# A nanobody against a Leucothrix monooxygenase

The target is an antibiotic biosynthesis monooxygenase from Leucothrix, or possibly one domain of it. The binding site combines a largely helical stretch with neighbouring strands, and the binder is a nanobody (VHH) of 119 residues.

Target sequence: MLIVEFEIKPDYADQFATLVQAQADNSLKLEPDCHFFMVERREDANNKFVLSEVYTHAKAFQEHLASAHFLDFDNNIADWVIEKNVRSIE

Starting nanobody: QVQLQESGGGLVQAGGSLRLSCAASGITFSDAFLAWYRQTPGKQRERIAIITDSGRTNYVDSVKGRFTISRDDAKNTMYLQMNSLIPEDTAVYYCNLNIWRDGRLVKFWGRGTQVTVSS

Backbone model:
């Protein structure tokens, strides 16, 4: 299980919410090895987001990072990101 | 200490070709996810090409069919072959390495190499 934490520039938080949900939907739709992808916008900070993701294995996550829809997402949101952390929870 | 060193940049005429290299020291590529980024003045860094530990590649549309990423893990070196260059390809190109350490995805960056395409 992967946990991705984003802190987004406040002026772009609403736009990010839209794009990150589309990314989650695309991963579930287009990646056979993406089994779960949930986006939570924090109640105590509307510019902070937590993503919970489950892939078959480590190589499946590399396939996610290599996907066209992820490349587009990542490039579109890059300037809005204050901080991003990716960690694995077994 | 991890170091990534780009080389092969320079000035080239439109329609020309360049081959960029990125050599790593202090780390091995083996299970790393590798990428090339580029940045023009006043714009954000853009991830333009990626290669997985298994050798799968992908590209942004603006370079697809013209650029080819490759890796030679025995030489600890990644490459970007750039063909049919256009002035819009003018940028600083950065080598990027992503690897798991202690349950976290850690990123390493090169210092960048300038590519300038004249018309």
């Amino acid at each position: 299980m992967l946990i991705v934490e984003f802190e987004i520039k406040p002026d772009y938080a609403d736009q990010f919410a839209t794009l990150v949900q589309a990314q989650a939907d695309n991963s579930l739709k287009l990646e056979p090895d993406c089994h779960f992808f949930m986006v939570e916008r924090r109640e105590d900070a509307n510019n902070k987001f937590v993503l919970s993701e489950v892939y078959t294995h480590a190589k499946a996550f590399q396939e996610h990072l290599a996907s066209a829809h992820f490349l587009d997402f990542d490039n579109n949101i890059a300037d809005w990101v204050i901080e991003k952390n990716v960690r694995s929870i077994e | 200490q991890v170091q990534l060193q780009e080389s092969g940049g320079g000035l080239v005429q439109a329609g020309g070709s360049l081959r960029l290299s990125c050599a790593a020291s202090g780390i091995t590529f083996s299970d790393a996810f590798l990428a090339w980024y580029r940045q023009t003045p006043g714009k954000q860094r853009e991830r333009i090409a990626i290669i997985t530990d298994s050798g799968r590649t992908n590209y942004v549309d603006s370079v697809k069919g013209r650029f080819t990423i490759s890796r030679d893990d025995a030489k600890n070196t990644m490459y970007l072959q750039m063909n049919s260059l256009i002035p819009e390809d003018t940028a600083v190109y950065y080598c990027n390495l992503n690897i798991w350490r202690d349950g976290r995805l850690v990123k390493f960056w090169g210092r960048g190499t300038q590519v300038t395409v004249s018309s």

Every structure and outcome here is computed, not measured in an assay. Numbering runs sequentially along each chain and follows no antibody scheme. Each round mutates the reference, meaning the best nanobody so far, and is compared with it.

## The binding loops and the target's helical face

Round 1. Does Arg56→Ile + Arg101→Leu reduce binding to the target?

Result: No, predicted binding increases, and both mutations enter the reference. In CDR2, Arg56 packs against target Glu63 and forms a salt bridge with it, while Ile keeps only the packing. Position 101, in CDR3, has no stable contact either way, and framework Gln44 trades a hydrogen bond to the backbone of target Asn75 for one to target Asp79. The salt bridge seems dispensable, perhaps because water competes for it, but neither mutation can be credited alone.

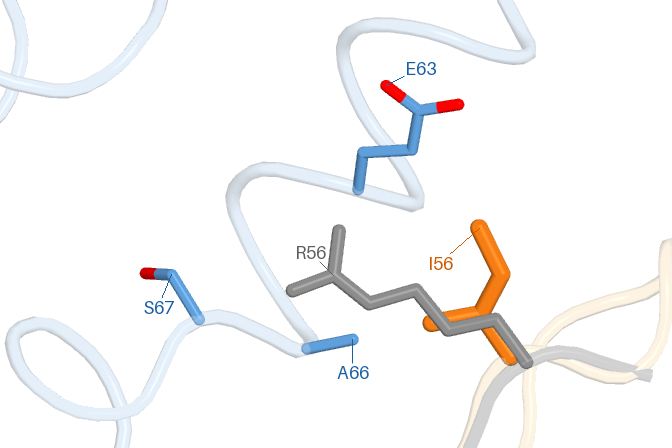
Arg56→Ile with target Glu63, Ala66 and Ser67, showing the old side chain in gray, the new one in orange and the target's residues in blue. In every panel, a dashed line is a polar contact in that particular model; the text goes by what most predictions agree on, which may be fewer bonds.

Round 2. Does Ala32→Tyr impair binding of this nanobody?

Result: Yes, predicted binding is severely impaired, and Ala stays. Ala32, in CDR1, only grazes target Gln62, and with Tyr the nanobody cannot be placed reliably on the target. A bulky ring may disturb the loop's shape, though there are no contacts to confirm this.

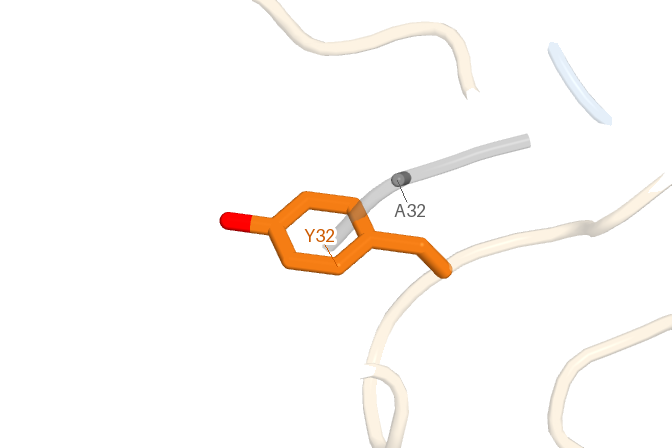
Ala32→Tyr, with no target residue near enough to be drawn.

Round 3. What is the verdict on Phe33→Leu?

Result: Beneficial in the prediction, so Leu33 joins the reference. This CDR1 side chain still rests on target Gln62 and Leu65 but leaves Ala66. Binder Gln44 returns to hydrogen bonding with the backbone of target Asn75 and Asp79, and binder Asp53 loses a hydrogen bond to target Gln62. A smaller, more flexible hydrophobic group may sit more comfortably against the helix.

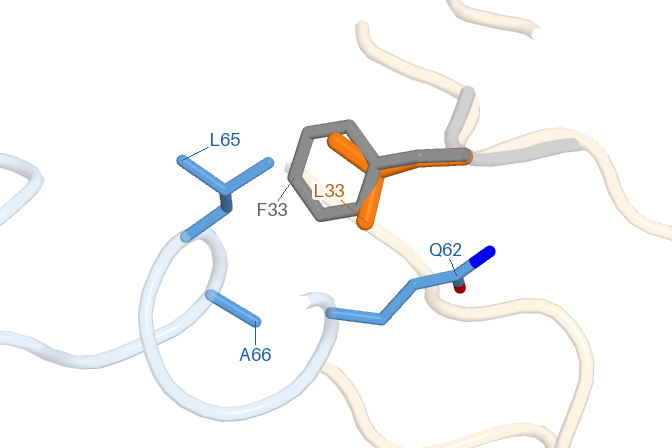
Phe33→Leu with target Gln62, Leu65 and Ala66.

Round 4. Is Asn98→Glu favourable or unfavourable for binding?

Result: It is predicted to be favourable and is carried forward. Asn98, in CDR3, has no lasting contact, and Glu merely brushes target Leu65. Framework Arg47 also stops packing against target Asp74. These contacts do not explain the gain.

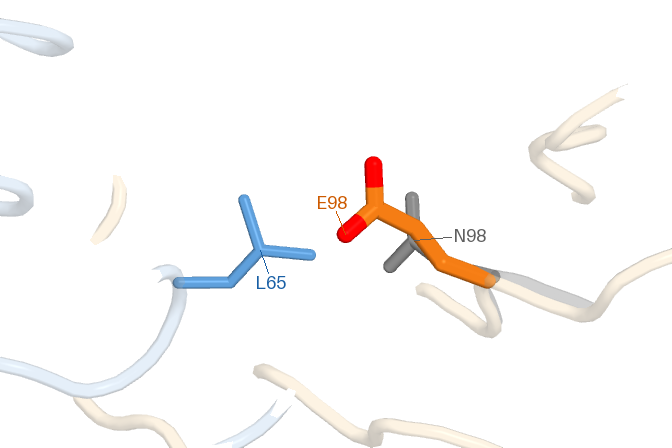
Asn98→Glu with target Leu65.

Round 5. Does Phe29→Ile reduce binding?

Result: No, predicted binding roughly holds, and the reference keeps Phe. Neither side chain at this CDR1 position engages the target consistently, so one hydrophobic residue can apparently stand in for the other.

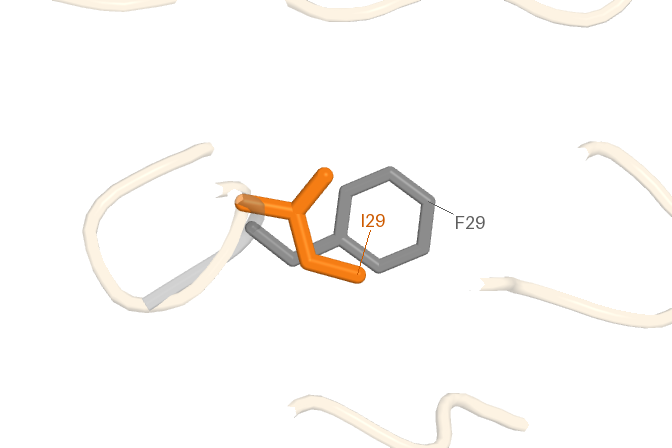
Phe29→Ile, with no target residue within drawing range.

## CDR3 at the strands and CDR2 at the helix

Round 6. Does Ala32→Tyr + Ile56→Arg + Trp100→Leu impair binding?

Result: Yes, predicted binding falls sharply, and none is kept. In CDR3, Trp100 lies against target Leu2, Phe61, Val86, Arg87 and Ser88, whereas the smaller Leu holds none of these contacts. Tyr32 only skims target Gln62, binder Thr52 and Asp53 lose contacts with that residue, and Arg56 restores the salt bridge to target Glu63. Losing the broad indole ring is a plausible cause, but Tyr32 is already very damaging alone.

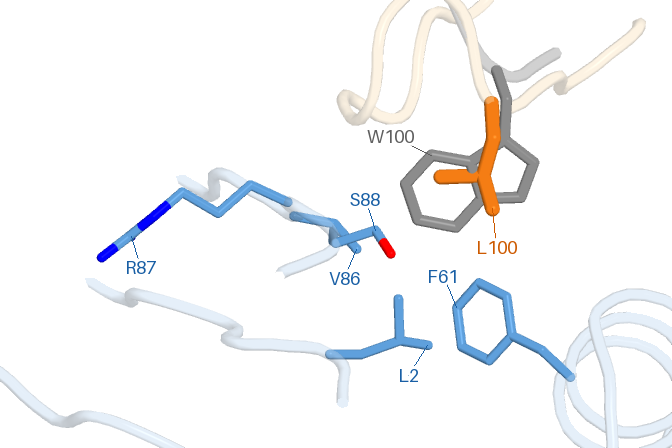
Trp100→Leu with target Leu2, Phe61, Val86, Arg87 and Ser88.

Round 7. What is the verdict on Ile50→Leu?

Result: Detrimental in the prediction, so Ile remains. Both isomers pack on target Ala66 from CDR2, and binder Leu105 even gains a contact with target Phe61. The contacts leave the loss unexplained, although the position may be sensitive to exact shape.

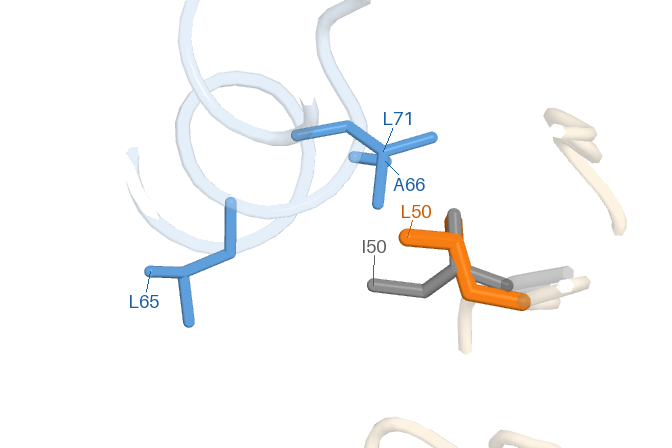
Ile50→Leu with target Leu65, Ala66 and Leu71.

Round 8. Is Asp31→Glu + Ile56→Gln favourable or unfavourable?

Result: Neither; the pair looks neutral in the prediction and is not adopted. Residue 31, in CDR1, hydrogen bonds to target Gln62 through its own backbone, which a longer side chain leaves intact. Gln56 lies against target Glu63 as Ile does, suggesting that this contact does not require a hydrophobic residue.

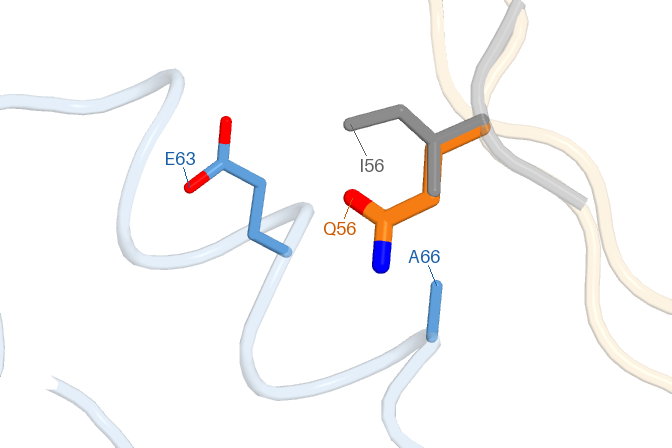
Ile56→Gln with target Glu63 and Ala66.

Round 9. Does Ala32→Gln + Leu33→Pro + Leu105→Arg reduce binding?

Result: Yes, predicted binding drops steeply, and the reference is unchanged. No dependable binding arrangement emerges. In the reference, Leu33 packs on target Gln62 and Leu65, while CDR3 Leu105 packs on target Val86 and pairs with its backbone. Gln adds bulk at 32, Pro restricts the CDR1 backbone, and Arg brings charge to a hydrophobic contact, so any of them could be responsible.

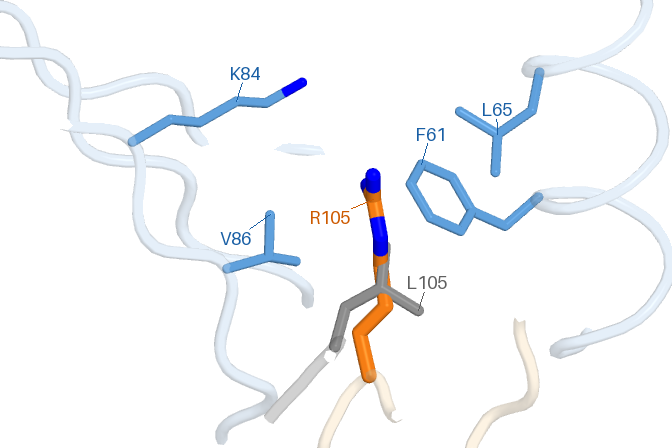
Leu105→Arg with target Phe61, Leu65, Lys84 and Val86.

Round 10. Does Thr52→Ser + Tyr59→Phe impair binding?

Result: No, predicted binding is left about the same, and neither CDR2 mutation is retained. Ser52 still packs against target Gln62, and Phe59, like Tyr, has only a glancing contact with target Leu71. The methyl group of Thr and the hydroxyl of Tyr appear to contribute little.

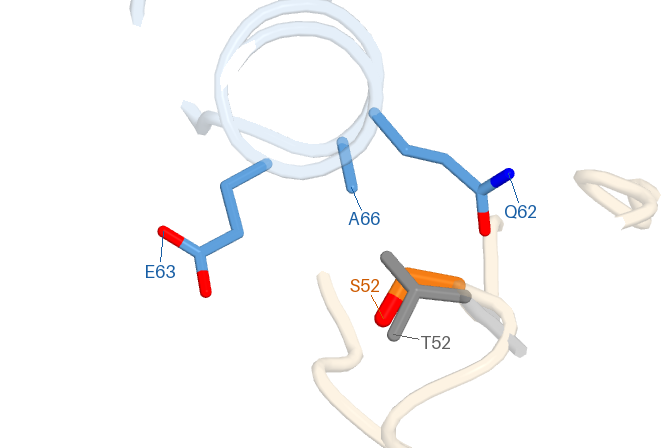
Thr52→Ser with target Gln62, Glu63 and Ala66.

## Around target Ala66 and the adjoining loop

Round 11. What is the verdict on Asn58→Asp + Gly103→Ile?

Result: Strongly detrimental in the prediction, so both are dropped. In CDR2, Asn58 hydrogen bonds to the backbone of target Ala66, whereas Asp bonds to the backbone of target Ala68 and packs on Ala68 and Leu71. In CDR3, Ile103 preserves the backbone pairing with target Ser88. The shifted contact at 58 may be costly, or Ile may strain a turn suited to Gly, and this round cannot separate the two.

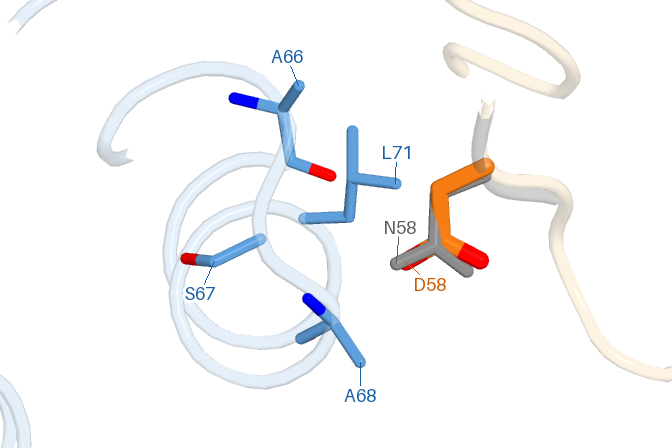
Asn58→Asp with target Ala66, Ser67, Ala68 and Leu71.

Round 12. Is Asp31→Glu + Ile50→Asn + Lys107→Asn favourable or unfavourable?

Result: The prediction is favourable, and all three enter the reference. Asn50 keeps the packing on target Ala66 and adds a hydrogen bond to its backbone. Glu31 retains its backbone bond to target Gln62, CDR3 position 107 stays without a stable contact, and binder Arg47 loses its salt bridge to target Asp74. The new hydrogen bond is a likely contributor, though Asn50 is not tested alone here.

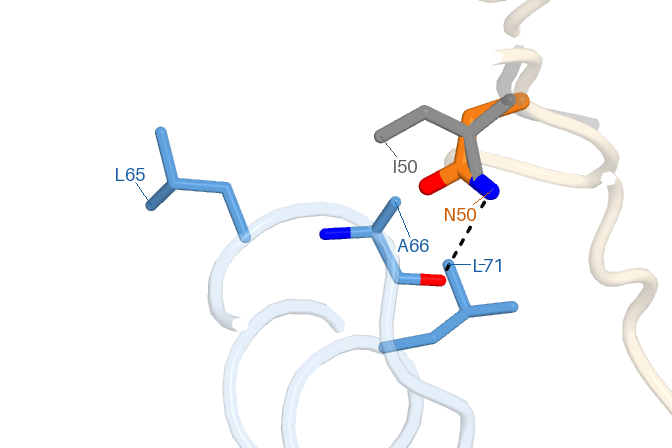
Ile50→Asn with target Leu65, Ala66 and Leu71.

Round 13. Does Leu33→Lys + Asn50→His + Tyr59→Phe reduce binding?

Result: Yes, predicted binding is greatly reduced, and the set is discarded. The variant has no trustworthy placement on the target. Lys would put a charge where Leu33 meets target Leu65, and His would fit a ring where Asn50 bonds to target Ala66. Both are likelier culprits than Phe59, which is tolerated in round 10.

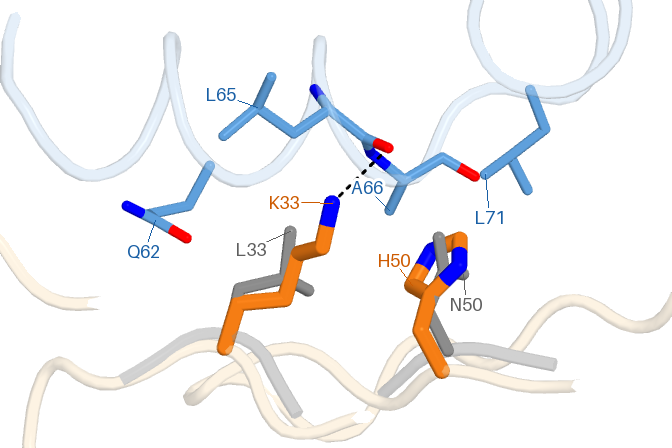
Leu33→Lys + Asn50→His with target Gln62, Leu65, Ala66 and Leu71.

Round 14. Does Asn58→Arg impair binding?

Result: Yes, predicted binding is impaired, and Asn stays. Arg gives up the hydrogen bond to target Ala66 and the packing on Ser67, keeping only Ala68. Binder Thr52 and Ile56 also lose their packing on target Gln62 and Glu63, although binder Arg47 gains a bond to the backbone of target Leu65. The long, positive side chain may nudge CDR2 away from the helix.

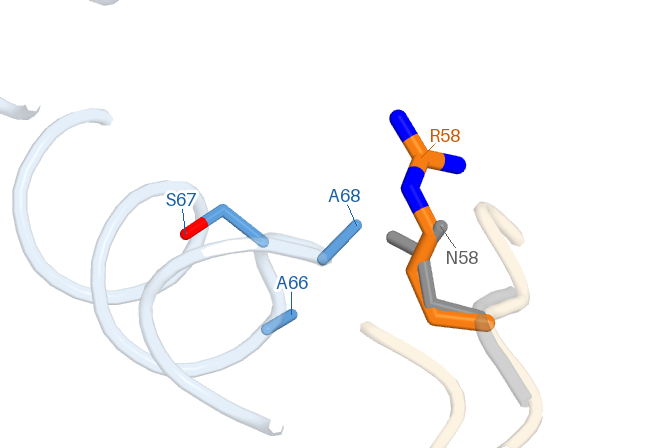
Asn58→Arg with target Ala66, Ser67 and Ala68.

Round 15. What is the verdict on Asn50→Asp?

Result: Predicted to be highly detrimental, so the reference keeps Asn. Asp still packs on target Ala66 but loses the hydrogen bond to its backbone, and new contacts from binder Arg47, Asn58 and Leu105 do not compensate. An amide can donate a hydrogen bond to a backbone carbonyl, while a charged carboxylate cannot. Since Ile also lacks that bond and is workable here, partly burying a negative charge probably adds to the cost.

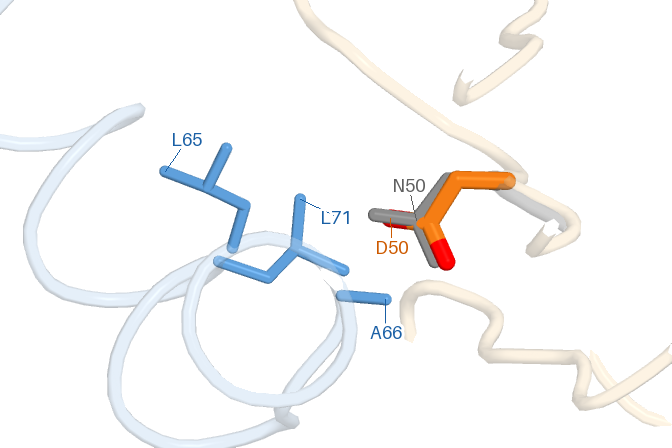
Asn50→Asp with target Leu65, Ala66 and Leu71.

Round 16. Is Asn58→Glu favourable or unfavourable?

Result: Neither; it is predicted to be about neutral and is not taken up. Like Arg, Glu packs on target Ala68 and loses the contacts with Ala66 and Ser67, but the rest of CDR2 holds its contacts. The hydrogen bond from position 58 therefore seems optional, and Arg's penalty more likely reflects its size or positive charge.

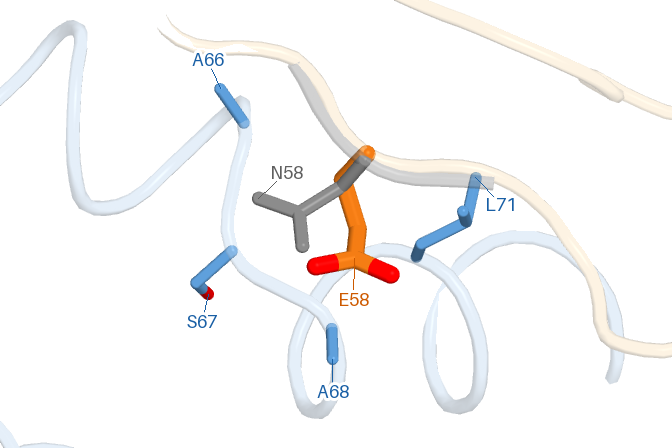
Asn58→Glu with target Ala66, Ser67, Ala68 and Leu71.

## The assembled interface

The best design is the reference from round 12, carrying Asp31→Glu + Phe33→Leu + Ile50→Asn + Arg56→Ile + Asn98→Glu + Arg101→Leu + Lys107→Asn. It is predicted to bind far better than the starting nanobody, and its interface is modelled with confidence.

Final nanobody: QVQLQESGGGLVQAGGSLRLSCAASGITFSEALLAWYRQTPGKQRERIANITDSGITNYVDSVKGRFTISRDDAKNTMYLQMNSLIPEDTAVYYCNLEIWLDGRLVNFWGRGTQVTVSS

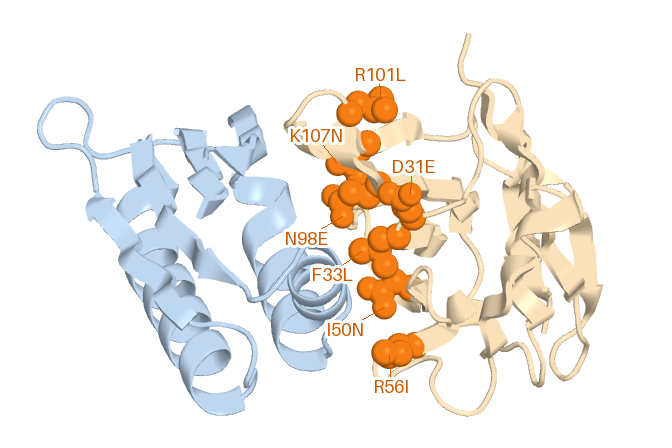
The whole final complex, with the target in pale blue, the nanobody in pale orange and the side chains that differ from the start as orange spheres.

## What this target wants from a binder

Along the target's helix, the predictions favour compact, uncharged side chains: Leu at binder position 33 against target Gln62 and Leu65, and Asn at 50 against target Ala66. Binder residues 31, 52 and 53 also gather around target Gln62, with Asp53 forming a salt bridge to target Lys59. Positions 31, 52 and 56 appear more forgiving, and target Glu63 does not seem to need a positive partner. Position 58 accepts Asn or Glu.

At the target's strands, the modelled interface rests on a large aromatic at 100, hydrophobic Leu105 against target Val86, and backbone pairing from Gly103 and Leu105 to target Ser88 and Val86. These are sensible to preserve, though they are only changed alongside other mutations. Framework Gln44 and Arg47, never varied, extend the interface to target Leu71, Asn75 and Asp79. Glu is favoured over Asn at 98 for reasons that remain unclear.

The predictions argue most directly against Tyr at 32, Asp or Leu at 50, and Arg at 58. Evidence from combined mutations also suggests caution with Gln at 32, Pro or Lys at 33, His at 50, Asp at 58, Leu at 100, Ile at 103 and Arg at 105.